Mutations in a minibinder against the anti-sigma factor antagonist of Anaerosporomusa subterranea

The starting design is an 80-residue minibinder that lays two helices against a largely helical face of the anti-sigma factor antagonist from Anaerosporomusa subterranea. All structures and binding effects described here come from computation, not from measurement.

Target sequence: MNGNLRVEGEQVVLTVGGDFQGRNAADVRDALIECLQNGHHSIVVDLTDVSAINATGLGVLISIQQRLESLDGKLSLQGVNNSLKQVFERTRLCQTFGI

Starting design: NKEEEEEEEEEEELRLAKEGFMVLAKLMKRRMKKMPSSMSHEEKIEELRQPLRAFLELQEGLDSEEAEDMINAAIRIVKQ

Predicted structure:
């Protein structure tokens, strides 16, 4: 996993490098959990460079989003292209991630 | 060795997908409670199955029997 994490005001932006699946999805999950453990409850996941997501990647986003919600936090997405948007539409998750 | 590492990675990937699937099922249960009372119970259950099936269609190597078993298990938990 690339260490493309930066703080922007009160939120953290994590840029995902490459397809959101496999080892990359697990590494992103670990980075998000570390953010949570460090007290960052407003997190943006930047998917600009992501062309594909599978069940593992989507599962990571769903799980972390619900954990952040239980902490009165927020997980937001940016850079979602049309093919990824269809995944979120078919799984009824657009409202969950504000897209 | 590389074969053991690949096996462990595949198991972790599946675990993460299954965890997300079950969280999705719980989210869909909360949405079921907001569905119109004019909808029948069967109609509401079918609305839950659609996003769950769409999620599982993203999982490589999952045969249709396994997928239906996971959906049915999730529906039983949601009905609690």
């Amino acid at each position: 996993m690339n260490g493309n994490l930066r703080v922007e005001g009160e939120q953290v932006v994590l840029t995902v490098g490459g397809d959101f699946q496999g080892r990359n999805a697990a590494d992103v999950r670990d980075a998000l959990i570390e953010c949570l453990q460090n007290g960052h409850h407003s997190i943006v996941v930047d998917l600009t460079d992501v062309s594909a997501i599978n069940a593992t990647g989507l599962g990571v986003l769903i799980s972390i989003q619900q954990r952040l919600e239980s902490l009165d936090g927020k997980l937001s997405l940016q850079g979602v292209n049309n093919s990824l948007k269809q995944v979120f539409e078919r799984t009824r998750l657009c409202q969950t991630f504000g897209i | 060795n590389k074969e053991e590492e690949e096996e462990e990675e595949e198991e972790e990937e599946l675990r993460l997908a299954k965890e997300g699937f079950m969280v999705l099922a719980k989210l869909m249960k909360r949405r079921m409670k907001k569905m119109p009372s004019s909808m029948s119970h069967e109609e509401k259950i079918e609305e839950l199955r659609q996003p769950l099936r769409a999620f599982l269609e993203l999982q490589e190597g999952l045969d249709s029997e396994e997928a239906e078993d996971m959906i049915n298990a999730a529906i039983r938990i949601v009905k609690q």

Binder helix 1 runs from target R23 past T56 and I62 to R92, while helix 2 covers target A55 and the stretch from V87 to R92. Residues belong to the binder unless marked as the target's. Each mutant is made from, and compared with, the template, meaning the best design so far.

Mutant 1 combines L16I, V23L and L27I in helix 1. L16 rests against target A26, R29, T56 and V60, V23 meets target I62 and Q66, and L27 grazes target Q66 and L93. This variant is predicted to bind better and becomes the template. I16 adds target G59 to its contacts, L23 lies against target I62 and S63, and I27 settles on target Q66. The reshaped aliphatic side chains probably fit more closely, though their contributions cannot be separated.

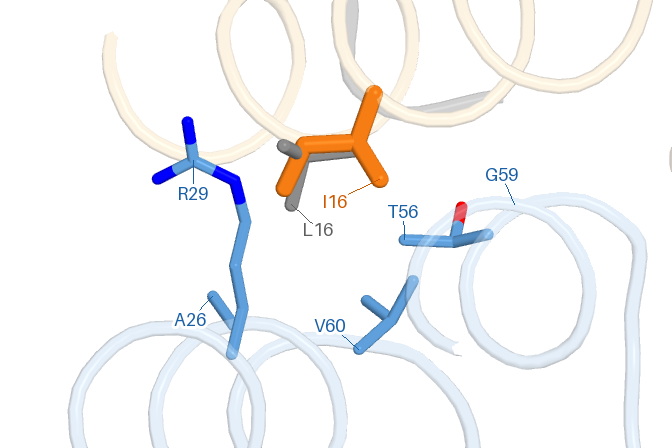
L16I beside target A26, R29, T56, G59 and V60, with the old side chain gray, the new one orange and target residues blue. These views use one predicted model apiece and draw its polar contacts as dashes; the text counts only contacts that most of the models share.

Mutant 2 carries Q50K, P51T and F55Y in helix 2. Q50 hydrogen-bonds to target R92, P51 touches target T91 and R92, and F55 covers target A55, L58 and I62. The predicted effect on binding is essentially nil. K50 brings like charge near target R92 and T51 keeps the proline's contacts. Y55 gives up target I62 but hydrogen-bonds to the backbone of target A55, so gains and losses may cancel.

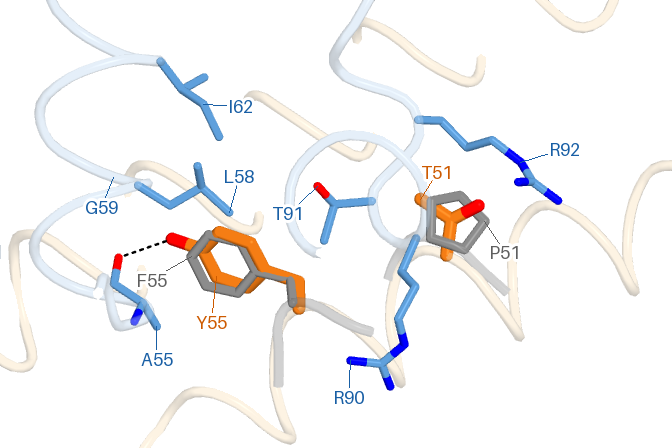
F55Y and P51T with target A55, L58, I62, T91 and R92.

Mutant 3 joins L24A and R31F to Q50S and F55Y. L24 contacts target L93, R31 hydrogen-bonds to target T96 and the R92 backbone, and Q50 and F55 sit as before. With these mutations, predicted recognition deteriorates sharply, and no reliable complex emerges. Since Y55 is tolerated in mutant 2, lost contacts around target R92 and L93 are a likelier cause.

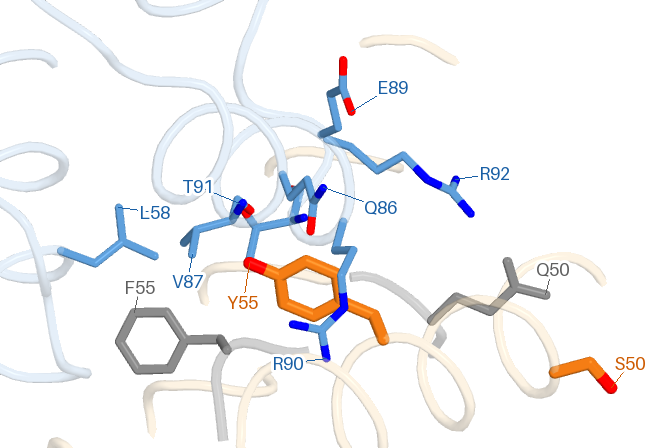
F55Y and Q50S laid onto the template's pose, near target L58, V87, T91 and R92.

Mutant 4 comprises A17L, R30L, R31H and L58W. A17 touches target A55, R30 hydrogen-bonds to target Q66, R31 to target R92 and T96, and L58 nestles among target N54, A55, L58 and V87. The variant is predicted to bind far worse and cannot be placed with confidence. Tryptophan may be too bulky for the leucine's site, but it is not tested alone.

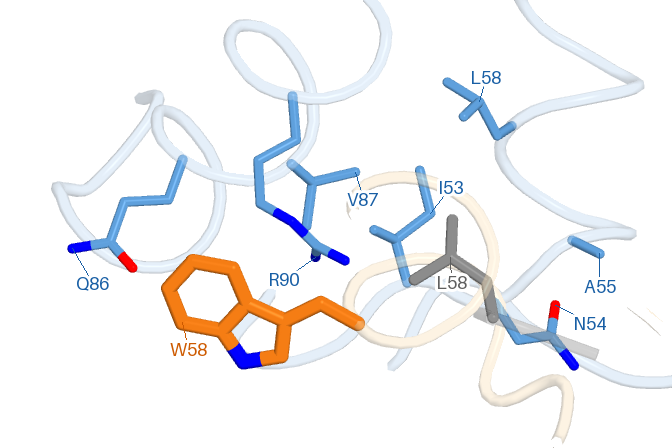
L58W laid onto the template's pose, among target N54, A55, L58 and V87.

Mutant 5 has E9A, E13Q, E19R and I27F. E9 forms a salt bridge with target R23, and E13 lies on target G22 and T56, with hydrogen bonds to target R23 and T56. E19 brushes target S63, and I27 meets target Q66. Computed binding hardly changes. The E9 bridge disappears, Q13 keeps most contacts, R19 stays peripheral and F27 turns to target L93, while R30 exchanges target Q66 for a salt bridge with target E69. These acidic side chains appear dispensable.

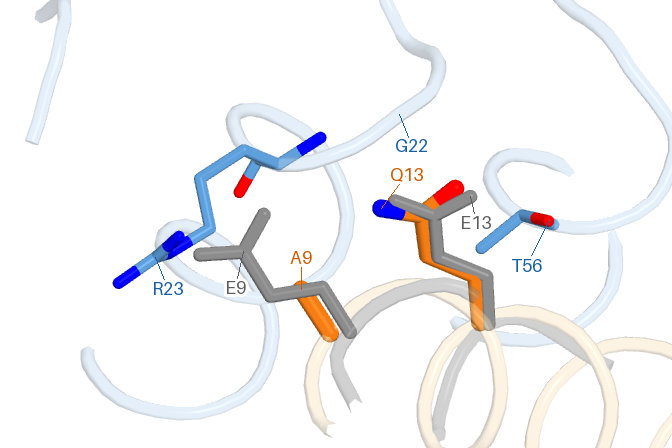
E13Q and E9A with target G22, R23 and T56.

Mutant 6 introduces I16D, A17V, Q50D and A54Q. I16 and A17 cover the patch around target A55, T56 and V60, Q50 bonds to target R92, and A54 touches target R90 and T91. Recognition is expected to fall steeply, with no dependable binding geometry. Burying a carboxylate in place of the well-packed I16 is a plausible cause.

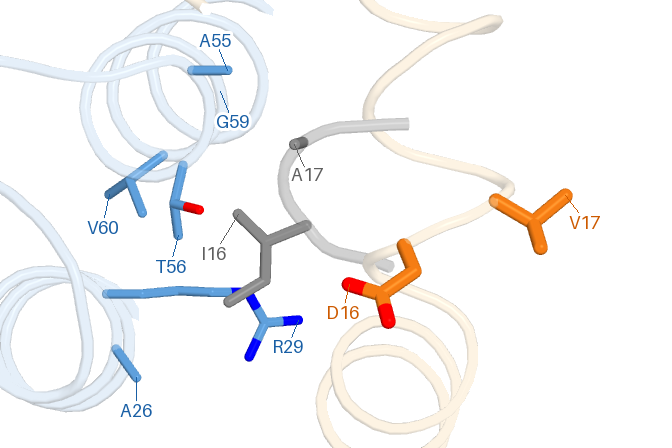
I16D and A17V laid onto the template's pose, facing target A26, R29, A55, T56, G59 and V60.

Mutant 7 combines E19K, G20R and E47L. E19 skims target S63, G20 lies just off target G59 and I62, and E47 forms a salt bridge with target R92. This variant binds far worse in the prediction, which finds no convincing complex. Arginine may not fit where glycine lets the helices approach closely, although the bridging carboxylate is removed as well.

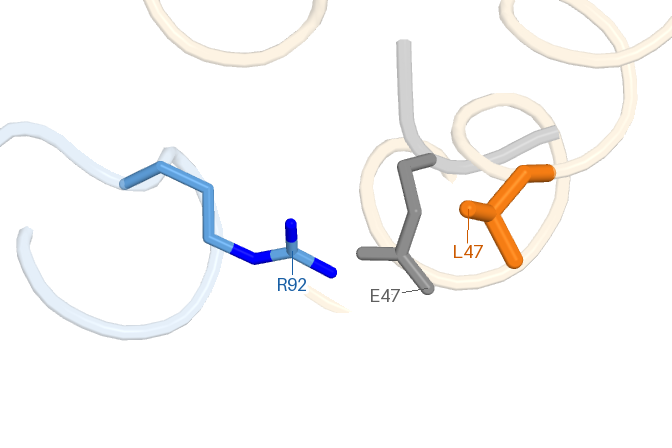
E47L laid onto the template's pose, beside target R92.

Mutant 8 carries E12D, E19W, L23I and L24Y. E12 and E19 only graze target R29 and S63, respectively, L23 meets target I62 and S63, and L24 meets target L93. The mutations reduce predicted binding. D12 loses touch, W19 remains marginal and I23 adds target Q66. Y24 reaches target I62 and T91, hydrogen-bonding to the latter's backbone, but M28 and Q50 lose target R92 and I16 loses target G59. The larger ring may displace its neighbours.

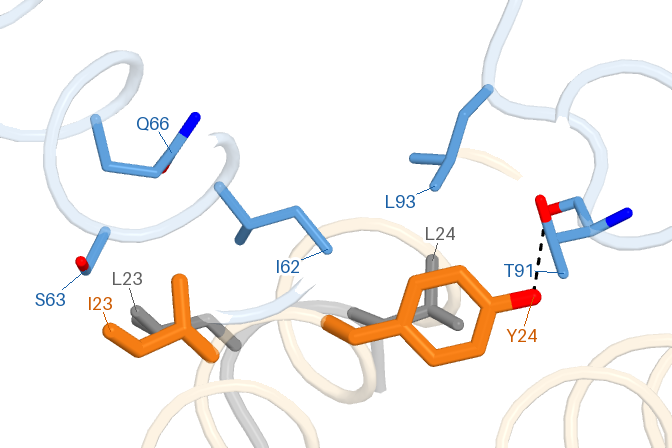
L23I and L24Y with target I62, S63, Q66, T91 and L93.

Mutant 9 consists of I27E, A54Q, E57Y and L58M. I27 contacts target Q66, A54 touches target R90 and T91, E57 pairs with target R90, and L58 fills its site by target A55. Modelled recognition deteriorates. Q54 hydrogen-bonds to target R90, but E27 and Y57 make no lasting contact, and M58 loses target A55, including a backbone hydrogen bond. M28 and R30 also lose their partners, so the cost is probably spread across both helices.

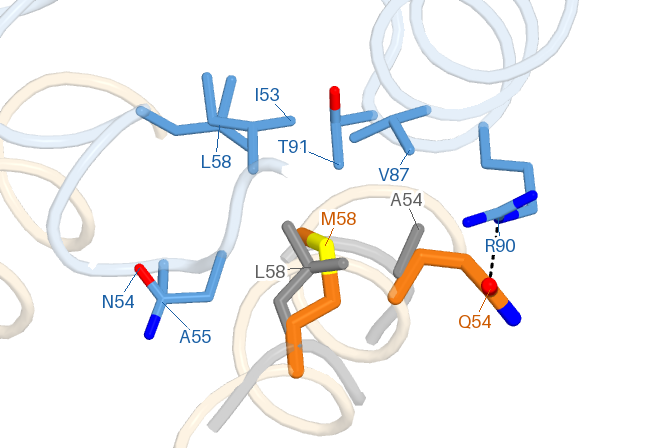
L58M and A54Q with target N54, A55, L58, V87, R90 and T91.

Mutant 10 has A17Q, R30I and L58V. The original residues contact target A55, target Q66 and the site between target N54 and V87, respectively. The variant is predicted to bind far worse, and its placement is uncertain. Valine may underfill the leucine's site, and glutamine may be too polar to lie against target A55.

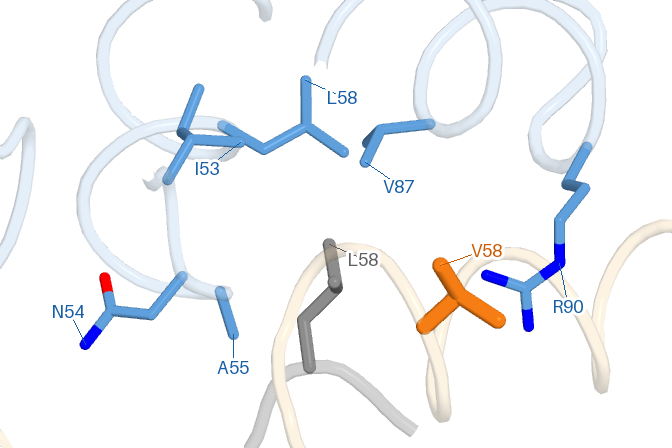
L58V laid onto the template's pose, among target N54, A55, L58 and V87.

Mutant 11 brings together M28W, R30N and F55V. M28 leans on target R92, R30 bonds to target Q66, and F55 spans target A55, L58 and I62. The computed effect is to weaken binding. W28 retains its partner, but N30 loses contact, V55 touches only target T91, and binder L58 leaves target V87. Valine is probably too short to cover this hydrophobic patch.

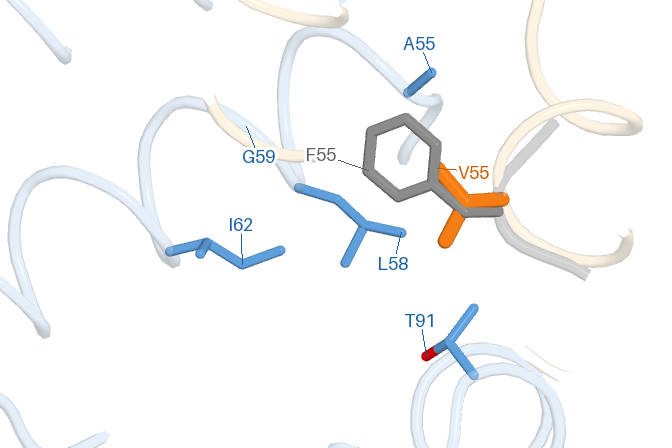
F55V with target A55, L58, G59, I62 and T91.

Mutant 12 carries E13I, R30Q and E47K. E13 lies on target G22 and T56, R30 bonds to target Q66, and E47 pairs with target R92. Recognition is predicted to continue about unaltered. I13 preserves the packing and a backbone hydrogen bond to target T56, whereas Q30 and K47 lose their polar interactions. Neither interaction seems essential, which points toward G20R as the difficulty in mutant 7.

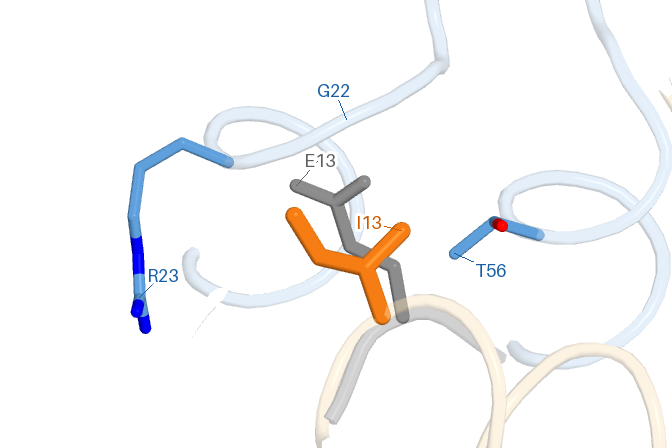
E13I with target G22, R23 and T56.

Mutant 13 combines E13S, I16V and F55Y. E13 and I16 both flank target T56, I16 also reaching target A26, R29, G59 and V60, while F55 covers target A55, L58 and I62. The variant is expected to bind far worse, and no trustworthy complex forms. As Y55 is tolerated elsewhere, shortening two neighbouring side chains probably leaves too little packing around target T56.

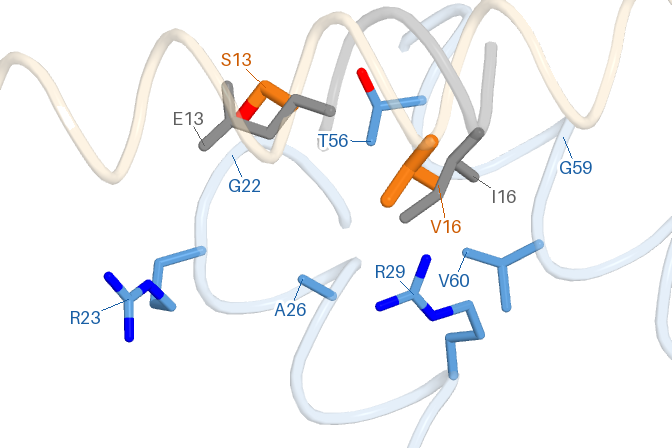
I16V and E13S laid onto the template's pose, near target G22, A26, R29, T56 and V60.

Mutant 14 includes E9L, K44R, P51T and F55Y. E9 pairs with target R23, K44 has no stable partner, P51 touches target T91 and R92, and F55 lies on its hydrophobic patch. The mutations do essentially nothing to predicted binding. L9 rests against target R23, R44 stays free, and T51 and Y55 behave as in mutant 2. New hydrogen bonds from Q59 to target A55 and T56 may offset contacts lost by Q50, A54 and L58.

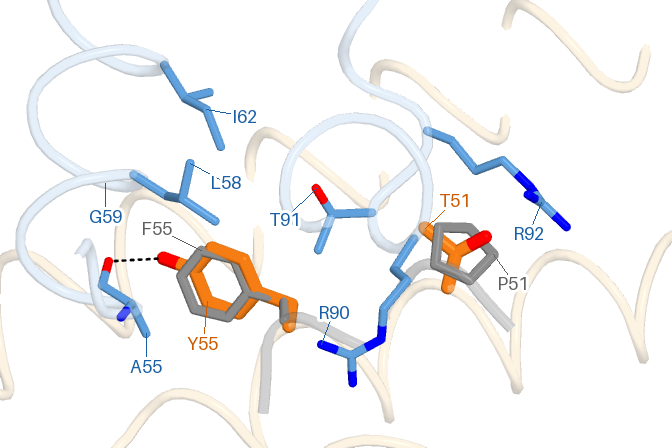
F55Y and P51T with target A55, L58, I62, T91 and R92.

Mutant 15 has E13R, L23I and E57Q. E13 sits on target G22 and T56, L23 on target I62 and S63, and E57 pairs with target R90. Computed recognition stays about the same. R13 keeps the packing, I23 gains target Q66 as I27 and R30 lose it, and Q57 forfeits the salt bridge. Position 13 apparently depends more on bulk than on charge.

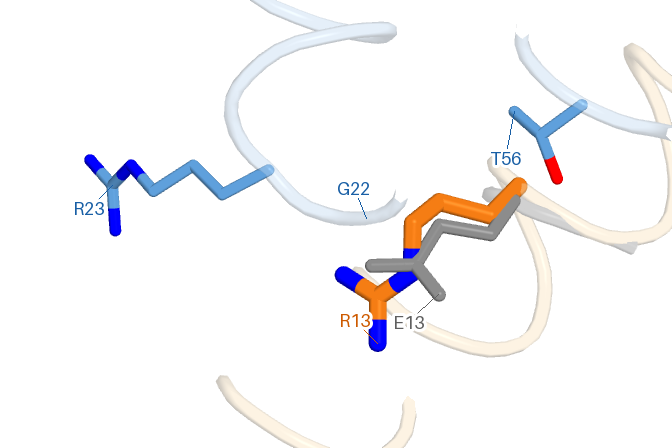
E13R with target G22, R23 and T56.

Mutant 16 comprises R31G, A54I and F55M. R31 bonds to target R92 and T96, A54 touches target R90 and T91, and F55 covers target A55, L58 and I62. This variant is predicted to bind about as well. G31 makes no contact, while I54 and M55 keep their predecessors' partners. M28, Q50 and E57 lose theirs, and Q59 gains hydrogen bonds. Methionine seems long enough to replace the ring, and the dispensability of R31 casts suspicion on L24A in mutant 3.

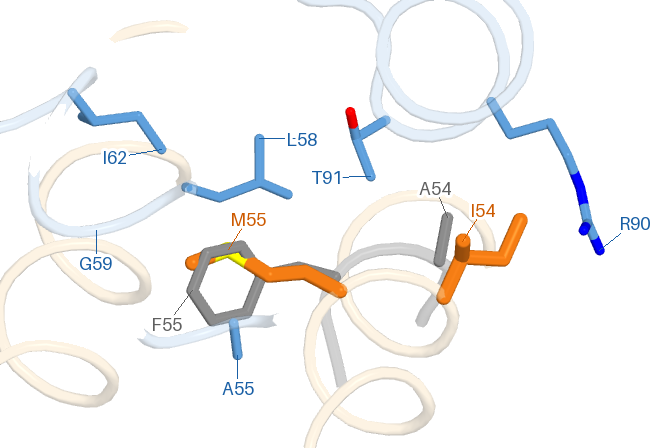
F55M and A54I with target A55, L58, I62, R90 and T91.

Mutant 17 combines E9L, A17I, L48V and A54I. E9 pairs with target R23, A17 touches target A55, L48 has no stable target contact, and A54 meets target R90 and T91. The mutations improve predicted binding, and all are kept. L9 and I54 lie against the same partners, V48 stays off the interface, and I17 spans target A55 and T56. E13 now uses its side chain to hydrogen-bond to target T56, and Q59 bonds to target N54 and T56, while the E57 salt bridge is lost. E9L and A54I each occur in neutral mutants, so added packing by I17 is a plausible contributor. It is not isolated, however, and the contacts do not explain why leucine and valine at 17 accompany steep losses; the other mutations in those mutants may be responsible.

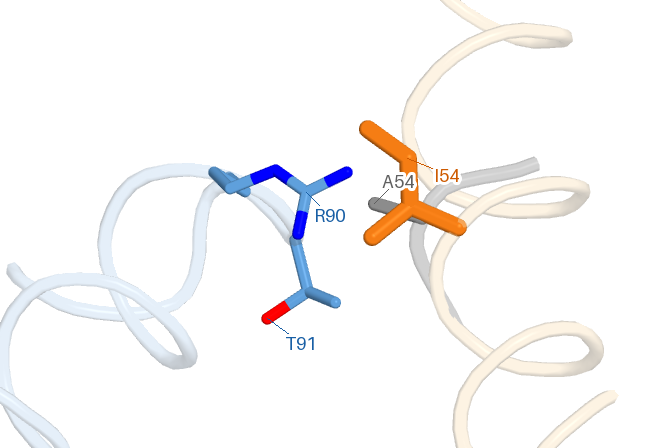
A54I with target R90 and T91.

Mutant 17 is the best design overall, with a confidently modelled interface and better predicted binding than the start. It carries L16I, V23L and L27I from mutant 1, together with E9L, A17I, L48V and A54I.

Final design: NKEEEEEELEEEELRIIKEGFMLLAKIMKRRMKKMPSSMSHEEKIEEVRQPLRIFLELQEGLDSEEAEDMINAAIRIVKQ

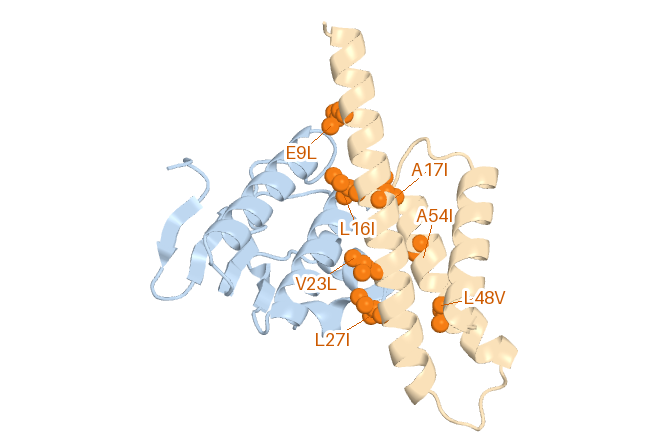
The final complex, with the target pale blue, the binder pale orange and side chains that differ from the start as orange spheres.

The predictions favor a binder that covers the target surface from A55 to I62 with well-sized hydrophobic side chains, though every preference is inferred from combined mutations. In helix 1 this means isoleucine at 16 and 17 around target T56, a fairly long side chain of almost any charge at 13, glycine at 20, leucine or isoleucine at 23, and leucine at 24 against target L93. In helix 2 it means phenylalanine, tyrosine or methionine at 55 and leucine at 58, with isoleucine accommodated at 54 against target R90 and T91, and the adjoining Q59 hydrogen-bonding to target N54 and T56. The peripheral polar contacts of positions 9, 30, 31, 47, 50 and 57 appear expendable. The changes to avoid are shortening 13, 16 or 55, placing charge at 16, adding bulk at 20, and replacing the leucines at 24 and 58.